Q: How does a binder cover a surface where aromatic and aliphatic side chains lie among charged groups and exposed loop backbone? That is the problem at this site on the JAB1/MPN/MOV34 metalloenzyme domain-containing protein from Paenibacillus flagellatus.

The target sequence is: MKECDDNRKRRRPMLRIERSVWNDMIGYCRSALPDEACGVLLGESGDETSTIRHWRPIPNRASLRDRAFAFDPAAWIRVWYEADAAGRVPLGIFHSHPGAPAVPSPEDAAGNGSGLPTYWIVSFVPQGGCDVRAYTLAESSNEAARYAVSPFRIV

The starting minibinder, 87 residues long, is: MEEKEKIKKEAKEVAEELLEADEDDLDKLIEEGREKVSKYDLEEKIEFFFEFVSEMFKKLSKKNKKRIMRIVRLMFRDLYEEVDKEQ

Predicted complex (target, then binder):
Amino acid sequence: MKECDDNRKRRRPMLRIERSVWNDMIGYCRSALPDEACGVLLGESGDETSTIRHWRPIPNRASLRDRAFAFDPAAWIRVWYEADAAGRVPLGIFHSHPGAPAVPSPEDAAGNGSGLPTYWIVSFVPQGGCDVRAYTLAESSNEAARYAVSPFRIV
Amino acid sequence: MEEKEKIKKEAKEVAEELLEADEDDLDKLIEEGREKVSKYDLEEKIEFFFEFVSEMFKKLSKKNKKRIMRIVRLMFRDLYEEVDKEQ
């Protein structure tokens, strides 16, 4: 049934995010408009499905918060520490695009050194709604990493 | 400028070493990494932390999540308090 494309699926696995986290992430990003919002998406350390089940906001310290984001370093370290104490693991970051499509900008590609496996963008370009896309780093061996759109399922 | 590049390079090297370490050597190598980090001031420790975590999580997998979290916990167990003191 799906034997022909097995290798291609392994390069971009199906990501999984709980509906409550999905709703909260979008609501948080919407409440921050017109500024970009950002935060961390987390799973449980023992969960072999690597489902995103938790999230944490991170203050955006960018100089132009309506078109860029930068994690507050202290908040990032605190989120990491709290996550570890709770048996959780960071699995991705998210940020919003108040007025741009859900595509990584050059600043996004250059400015985030989190290294986390997934990268989610919440765009409010469709008036009255939103477009959310998830990305993974595709086979990058250098600093100019390319992001590949990744399928996801809300669970 | 040149110091930031040295910190990033060292963080990458330590992370790669720890990712490839056998379990028998892991605690010793973590202690050696902590000693290297202890020589830095807070700003440099934060720079090291970001680069180190980034390198570790590039190799994140289903099998090594707990191992990676343990390494980061042990490497930076005091950094949280240091960052909190600056606030």
């Amino acid at each position: 049934m799906k034997e022909c494309d097995d290798n291609r699926k392994r390069r971009r696995p199906m990501l999984r995010i709980e509906r409550s986290v999905w709703n909260d992430m979008i609501g948080y990003c919407r409440s921050a408009l017109p500024d970009e919002a950002c935060g961390v998406l987390l799973g449980e350390s023992g969960d072999e499905t690597s489902t995103i089940r938790h999230w944490r906001p991170i203050p955006n310290r960018a100089s132009l918060r309506d078109r860029a984001f930068a994690f507050d370093p202290a908040a990032w370290i605190r989120v990491w520490y709290e996550a570890d104490a709770a048996g959780r693991v960071p699995l991705g970051i998210f940020h919003s695009h108040p007025g741009a499509p859900a595509v990584p900008s050059p600043e996004d590609a250059a400015g985030n050194g989190s290294g986390l496996p997934t990268y989610w963008i919440v765009s409010f370009v469709p008036q009255g709604g939103c477009d959310v896309r998830a990305y993974t780093l595709a086979e990058s061996s250098n600093e100019a990493a390319r992001y590949a759109v990744s399928p996801f399922r809300i669970v | 400028m040149e110091e930031k590049e040295k910190i990033k390079k060292e963080a990458k090297e330590v992370a790669e070493e720890l990712l490839e370490a056998d379990e028998d050597d892991l605690d010793k190598l973590i202690e050696e990494g902590r000693e290297k980090v202890s020589k830095y001031d807070l700003e440099e420790k934060i720079e090291f932390f970001f680069e180190f975590v980034s390198e570790m999580f590039k190799k994140l997998s289903k099998k090594n999540k707990k191992r990676i979290m343990r390494i980061v916990r042990l490497m930076f167990r005091d950094l949280y308090e240091e960052v909190d003191k600056e606030q």

A: It has to fit the greasy surface without leaving polar groups buried and unpaired. All the structures and outcomes here are computed predictions, unchecked by experiment.

Q: The first step puts F57W and D84M into the binder. Is that an improvement or a regression in predicted binding?

A: An improvement, so this becomes the parent sequence for the next step. On binder helix 3, W57 keeps phenylalanine's contacts with target V89, P90 and L116, adds W80 and P117, and hydrogen-bonds to the P90 backbone. On helix 4, M84 replaces a salt bridge to target R78 with packing. The larger indole may drive the gain, but neither substitution is isolated.

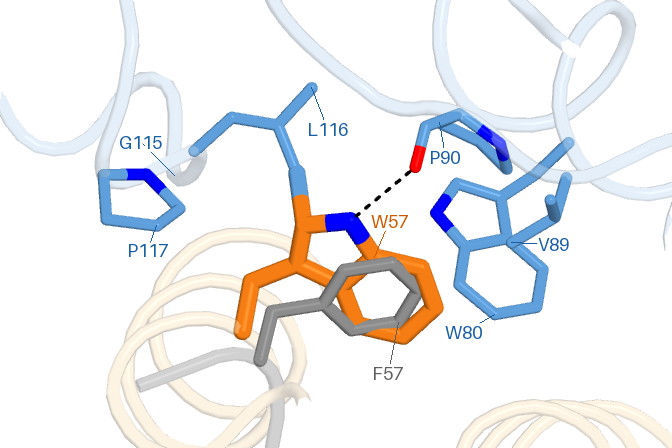
F57W near target W80, V89, P90 and L116, with the old side chain gray, the new one orange and target residues blue. Throughout, dashed lines are the polar contacts of just the one model drawn; the discussion ignores those that don't recur across predictions.

Q: Would swapping the parent sequence for the F49D, W57L variant improve our hit?

A: No, it is a large predicted setback. On helix 3, D49 keeps target I77 but loses W80, while L57 loses the target's V89, P90 and P117, hydrogen bond included. Trading two rings for a charge and a smaller side chain probably leaves this hydrophobic surface poorly covered.

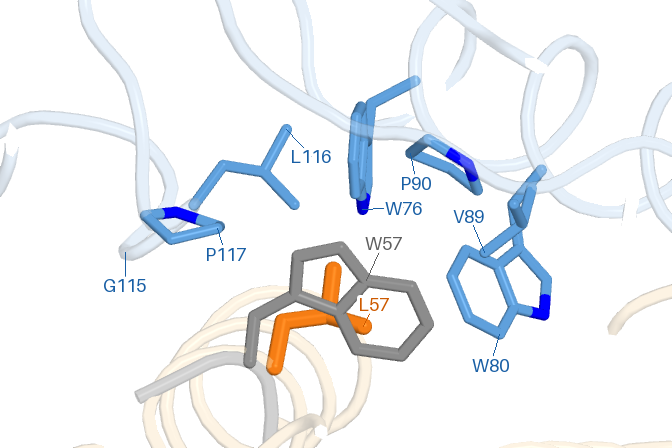
W57L among target W76, W80, V89, P90 and L116.

Q: True or false: Y80M would cost some predicted binding.

A: True, so tyrosine stays. On helix 4, methionine still meets target I77 and Y81 and adds W80, but the backbone at binder V72 and R73 loses its hydrogen bonds to target Y81. The binder's tyrosine may help position that ring.

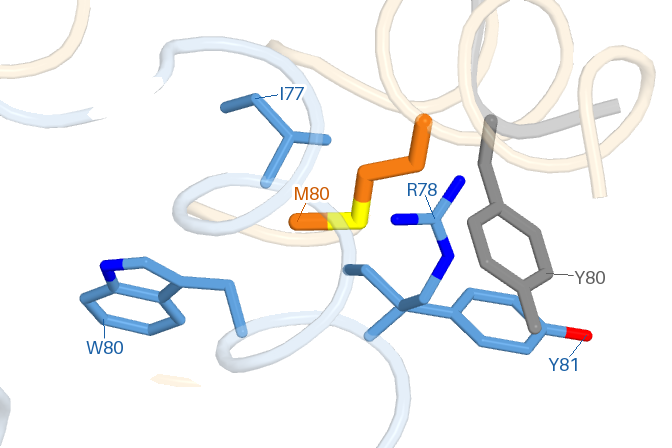
Y80M beside target I77, R78, W80 and Y81.

Q: How about V83P with M84L: better binder, worse or equivalent?

A: Far worse, as predicted. In the parent sequence, V83 touches target A74 and M84 touches target R78. The variant cannot be placed reliably, so its contacts are unknown. Proline lacks a backbone NH and may disrupt the end of helix 4.

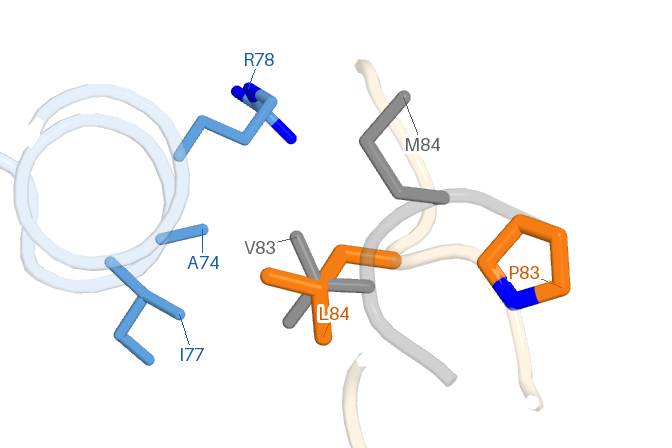
V83P and M84L laid onto the earlier design's pose, near target A74, I77 and R78.

Q: Would a variant with V72F and L79F lose grip on the target?

A: Yes, its modelled grip loosens greatly. Both helix 4 positions keep their partners, target W80 and Y81 for F72 and target I77 for F79, but binder R73 and F76 stop packing against target Y81. Extra bulk may shift the helix, though the contacts hardly explain so large a loss.

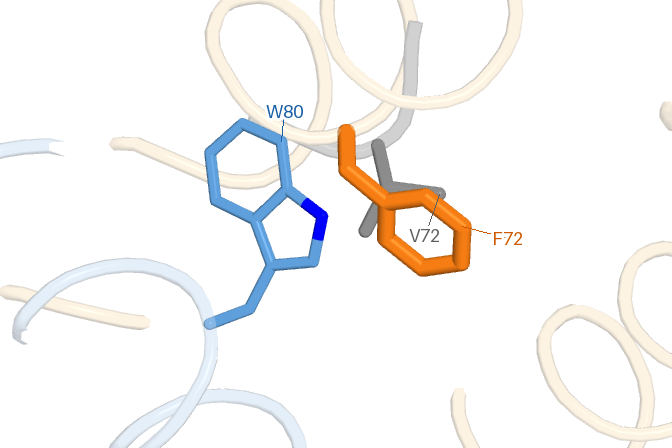
V72F beside target W80, with the old binder laid onto the new pose.

Q: Would ordering I46Y, S54A and N64D together give me a better binder?

A: Yes, a better one by prediction, and all three join the parent sequence. On helix 3, Y46 meets target P73 and I77 as isoleucine does, perhaps covering them more broadly. Binder position 54 only grazes the target, and 64 has no stable contact before or after. Binder W57 exchanges target V89 for W76. No single substitution can take the credit.

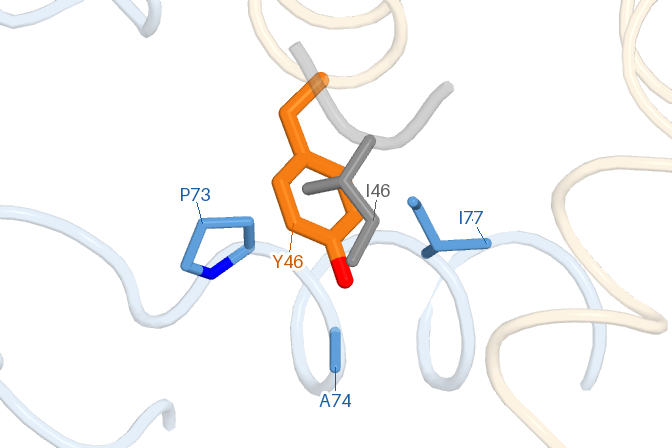
I46Y beside target P73, A74 and I77.

Q: Is E17L, F50H and Y80M an improvement or a regression?

A: Neither; predicted binding is on par, and the parent sequence stands. Binder position 17 stays off the interface. H50 trades packing against target P73 and W76 for a hydrogen bond to the G113 backbone. The bonds from binder V72 and R73 to target Y81 disappear again, so the other changes may offset Y80M.

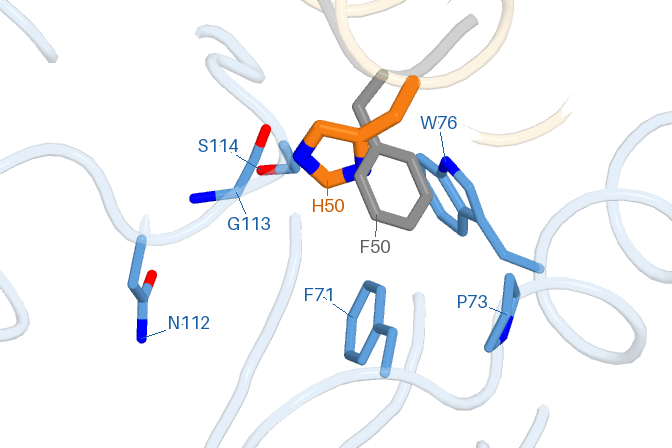
F50H near target P73, W76 and G113.

Q: Would switching to F49M improve our hit?

A: No, that is a predicted setback. Binder F49 spans target W76, I77 and W80, whereas methionine reaches only I77. Hydrophobicity alone seems insufficient here, and the broad ring probably matters because it meets both tryptophans.

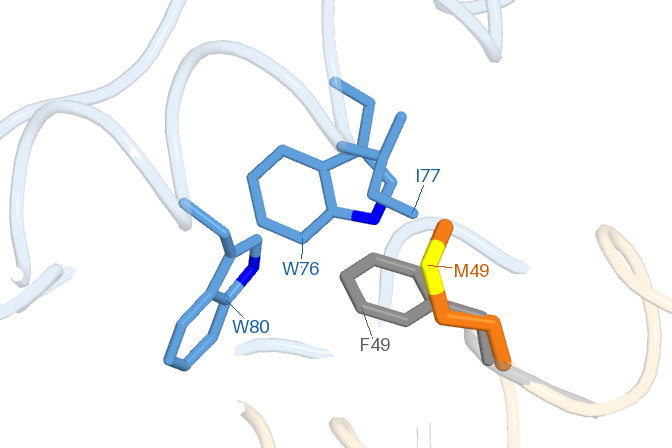
F49M against target W76, I77 and W80.

Q: True or false: I68A would cost some binding.

A: False; it gains predicted binding and enters the parent sequence. Neither residue at this helix 4 position holds a target contact. Elsewhere, binder M69 gains target A83, and binder W57 regains target V89 while losing its packing against W76 and P90. A smaller side chain may let the helices settle differently, but the contacts give no direct explanation.

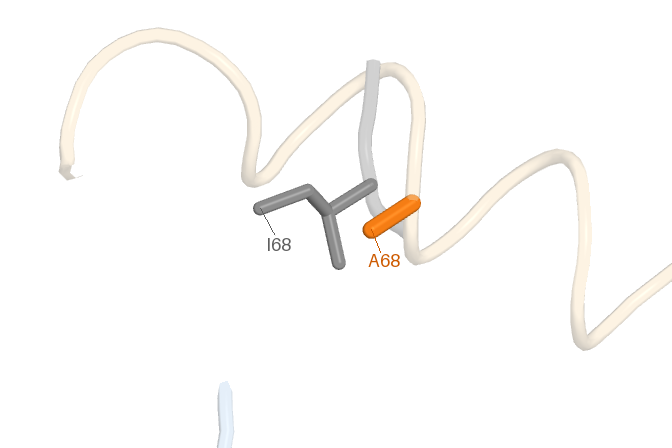
I68A, with no target residue close enough to be drawn.

Q: How does F49A with L79P rate: better, worse or equivalent?

A: Far worse in predicted binding. Binder A49 loses target W80 and only brushes W76 and I77, while binder P79 scarcely reaches target I77, leucine's partner. The lost ring probably leaves a gap, and proline may also distort helix 4.

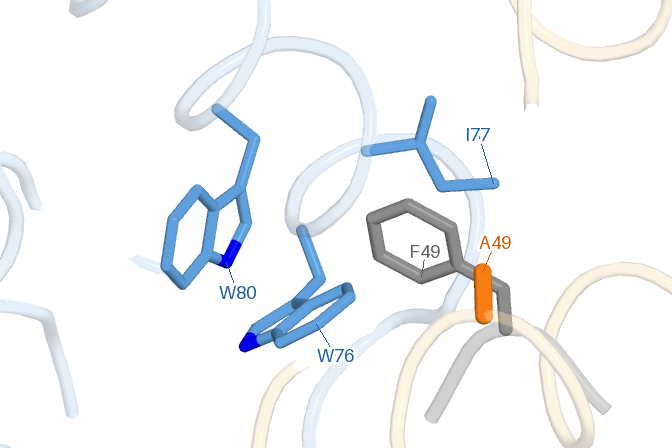
F49A beside target W76, I77 and W80.

Q: Would Y46H with M69Y loosen the binder's grip?

A: Yes, its computed grip loosens. H46 retains target P73 and I77. On helix 4, M69 fits among target W80, A83, D84, V89 and P90, but tyrosine keeps only W80 and V89. Binder W57 also loses target W80 and its bond to P90. A flexible chain may suit this recess better than a rigid ring.

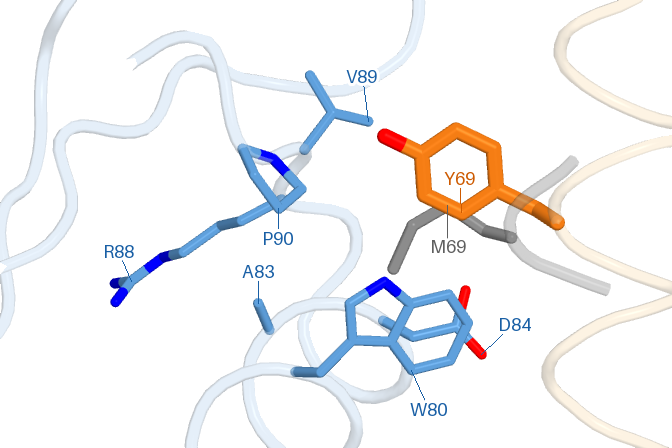
M69Y among target W80, A83, D84, V89 and P90.

Q: If I order L79I, do I get a better binder than I have now?

A: No, an equivalent one is expected, so leucine stays. Isoleucine touches target I77 more lightly, while binder Y46 picks up target A74. The position seems to tolerate a similarly sized aliphatic residue.

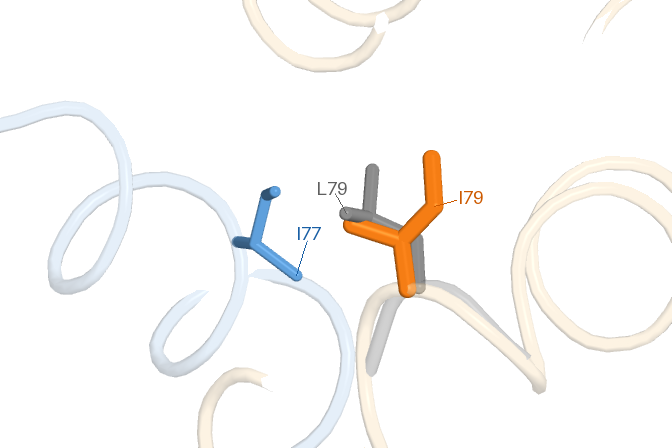
L79I beside target I77.

Q: Do F49L, K65L and R73F make an improvement or a regression?

A: A large predicted regression. Binder L49 keeps target W76 and I77 but misses W80. On helix 4, L65 still meets target V89, and F73 stays against target Y81 and D84 but cannot form arginine's salt bridge to D84. Both the lost packing and the lost charge pair may contribute.

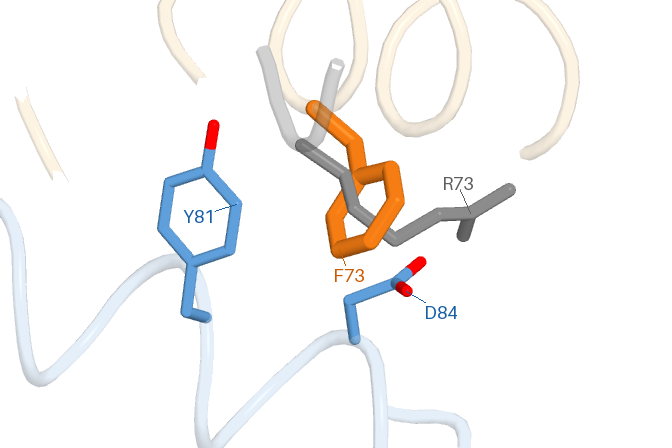
R73F beside target Y81 and D84.

Q: Would adopting R77W and Y80F improve our hit?

A: No, the predicted change is lateral, and neither is kept. Binder position 77 loses its backbone hydrogen bond to target Y81, as do 72 and 73. F80 retains target I77 and Y81 and exchanges R78 for W80, while binder M84 gains target Y81. The new packing may compensate, suggesting those bonds are not indispensable.

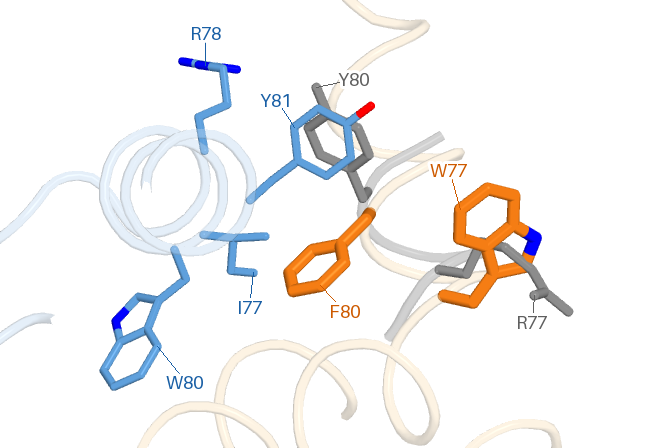
Y80F and R77W near target I77, R78, W80 and Y81.

Q: True or false: Y46I, K65D and F76Y together would cost binding.

A: True, and the predicted loss is large. Binder I46 keeps target P73 but loses I77, and binder Y76 only skims target Y81, without the former backbone bond. D65 keeps target V89 and adds S45 and a hydrogen bond to the G46 backbone. A carboxylate beside valine may be costly to desolvate, but the three effects cannot be separated.

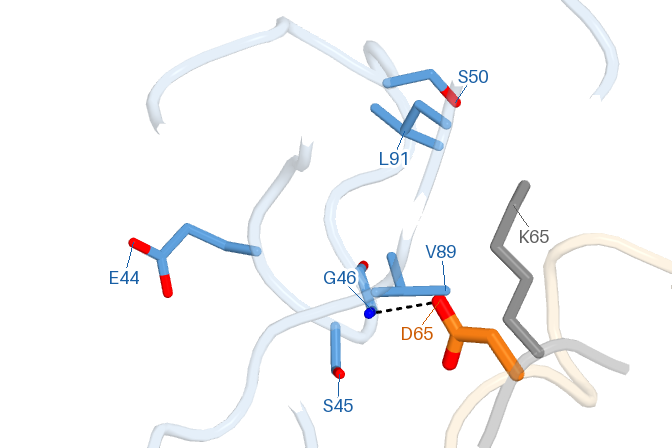
K65D near target S45, G46 and V89.

Q: Take K58V, F76M and R77Q: better, worse or equivalent?

A: A worse binder, by prediction. On helix 3, K58 reaches target L137, whereas the shorter valine just grazes target G115. Binder M76 and Q77 keep their backbone bonds to target Y81, but M76 no longer packs against it. Binder W57 and M69 also lose target V89 and A83, respectively, so several small losses may add up.

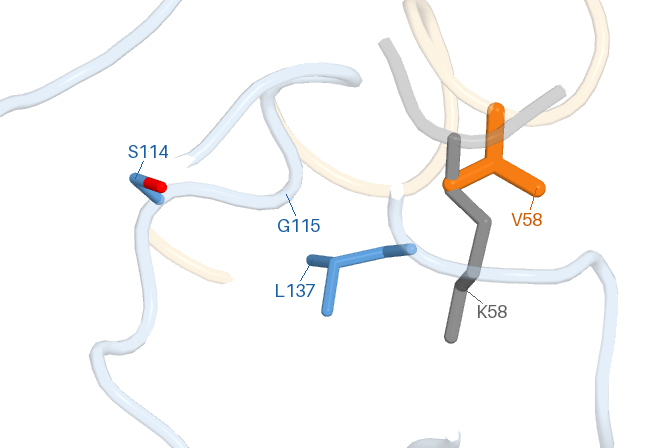
K58V near target S114, G115 and L137.

Q: With Y46I, K66Q and L79Q, would the binder lose grip?

A: Yes, its predicted grip loosens sharply. Binder positions 46 and 79 both let go of target I77, and Q66 makes only faint contact with target S45, where lysine rests. Uncovering target I77 from both helices is a plausible cause, since polar glutamine is a poor partner for it.

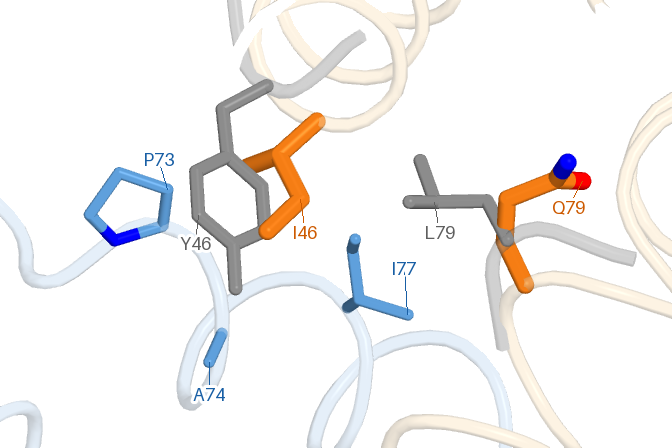
Y46I and L79Q around target P73, A74 and I77.

Q: Would ordering F76A get me a better binder?

A: No, it is modelled as equivalent, so the parent sequence stays. Alanine gives up the backbone bond and most of the packing with target Y81, but binder R77 now rests against that ring and binder Y80 hydrogen-bonds to target E82. Neighbours apparently make up for the missing phenylalanine.

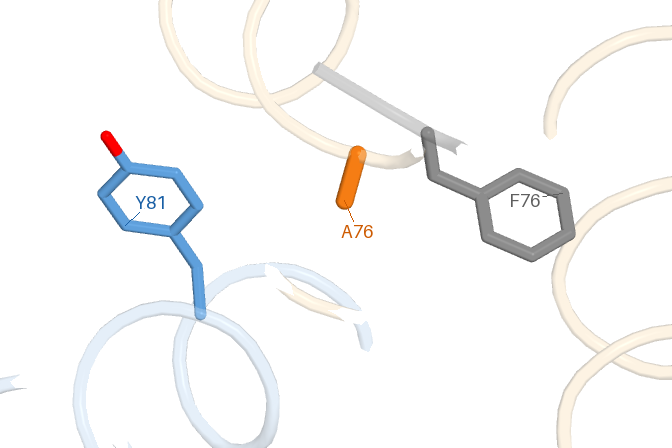
F76A beside target Y81.

Q: Which design comes out best overall?

A: The one carrying I46Y, S54A, F57W, N64D, I68A and D84M. It is predicted to bind far better than the start, with a confidently modelled interface.

Its sequence is: MEEKEKIKKEAKEVAEELLEADEDDLDKLIEEGREKVSKYDLEEKYEFFFEFVAEMWKKLSKKDKKRAMRIVRLMFRDLYEEVMKEQ

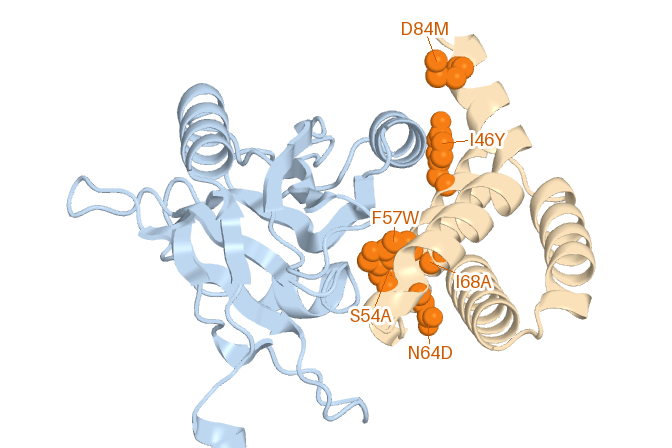
The final complex, with the target pale blue, the binder pale orange and side chains that differ from the start as orange spheres.

Q: What does this target want from a binder?

A: The predictions favor close hydrophobic cover of target W76, I77 and W80 and the nearby V89 and P90. On binder helix 3, that means phenylalanine at 49, where every variant with a replacement fares worse. Tryptophan at 57 and tyrosine at 46 also appear favorable, though both arrive with other substitutions.

On binder helix 4, they favor small alanine at 68 and tyrosine over methionine at 80, facing target Y81. Combined substitutions suggest keeping flexible M69, compact V72, a medium aliphatic residue at 79, and R73 paired with target D84. The ring at binder 76 appears dispensable.

The predictions argue against proline in helix 4, smaller or charged residues at binder 49, added bulk at 72 and 79 together, and changes that uncover target I77.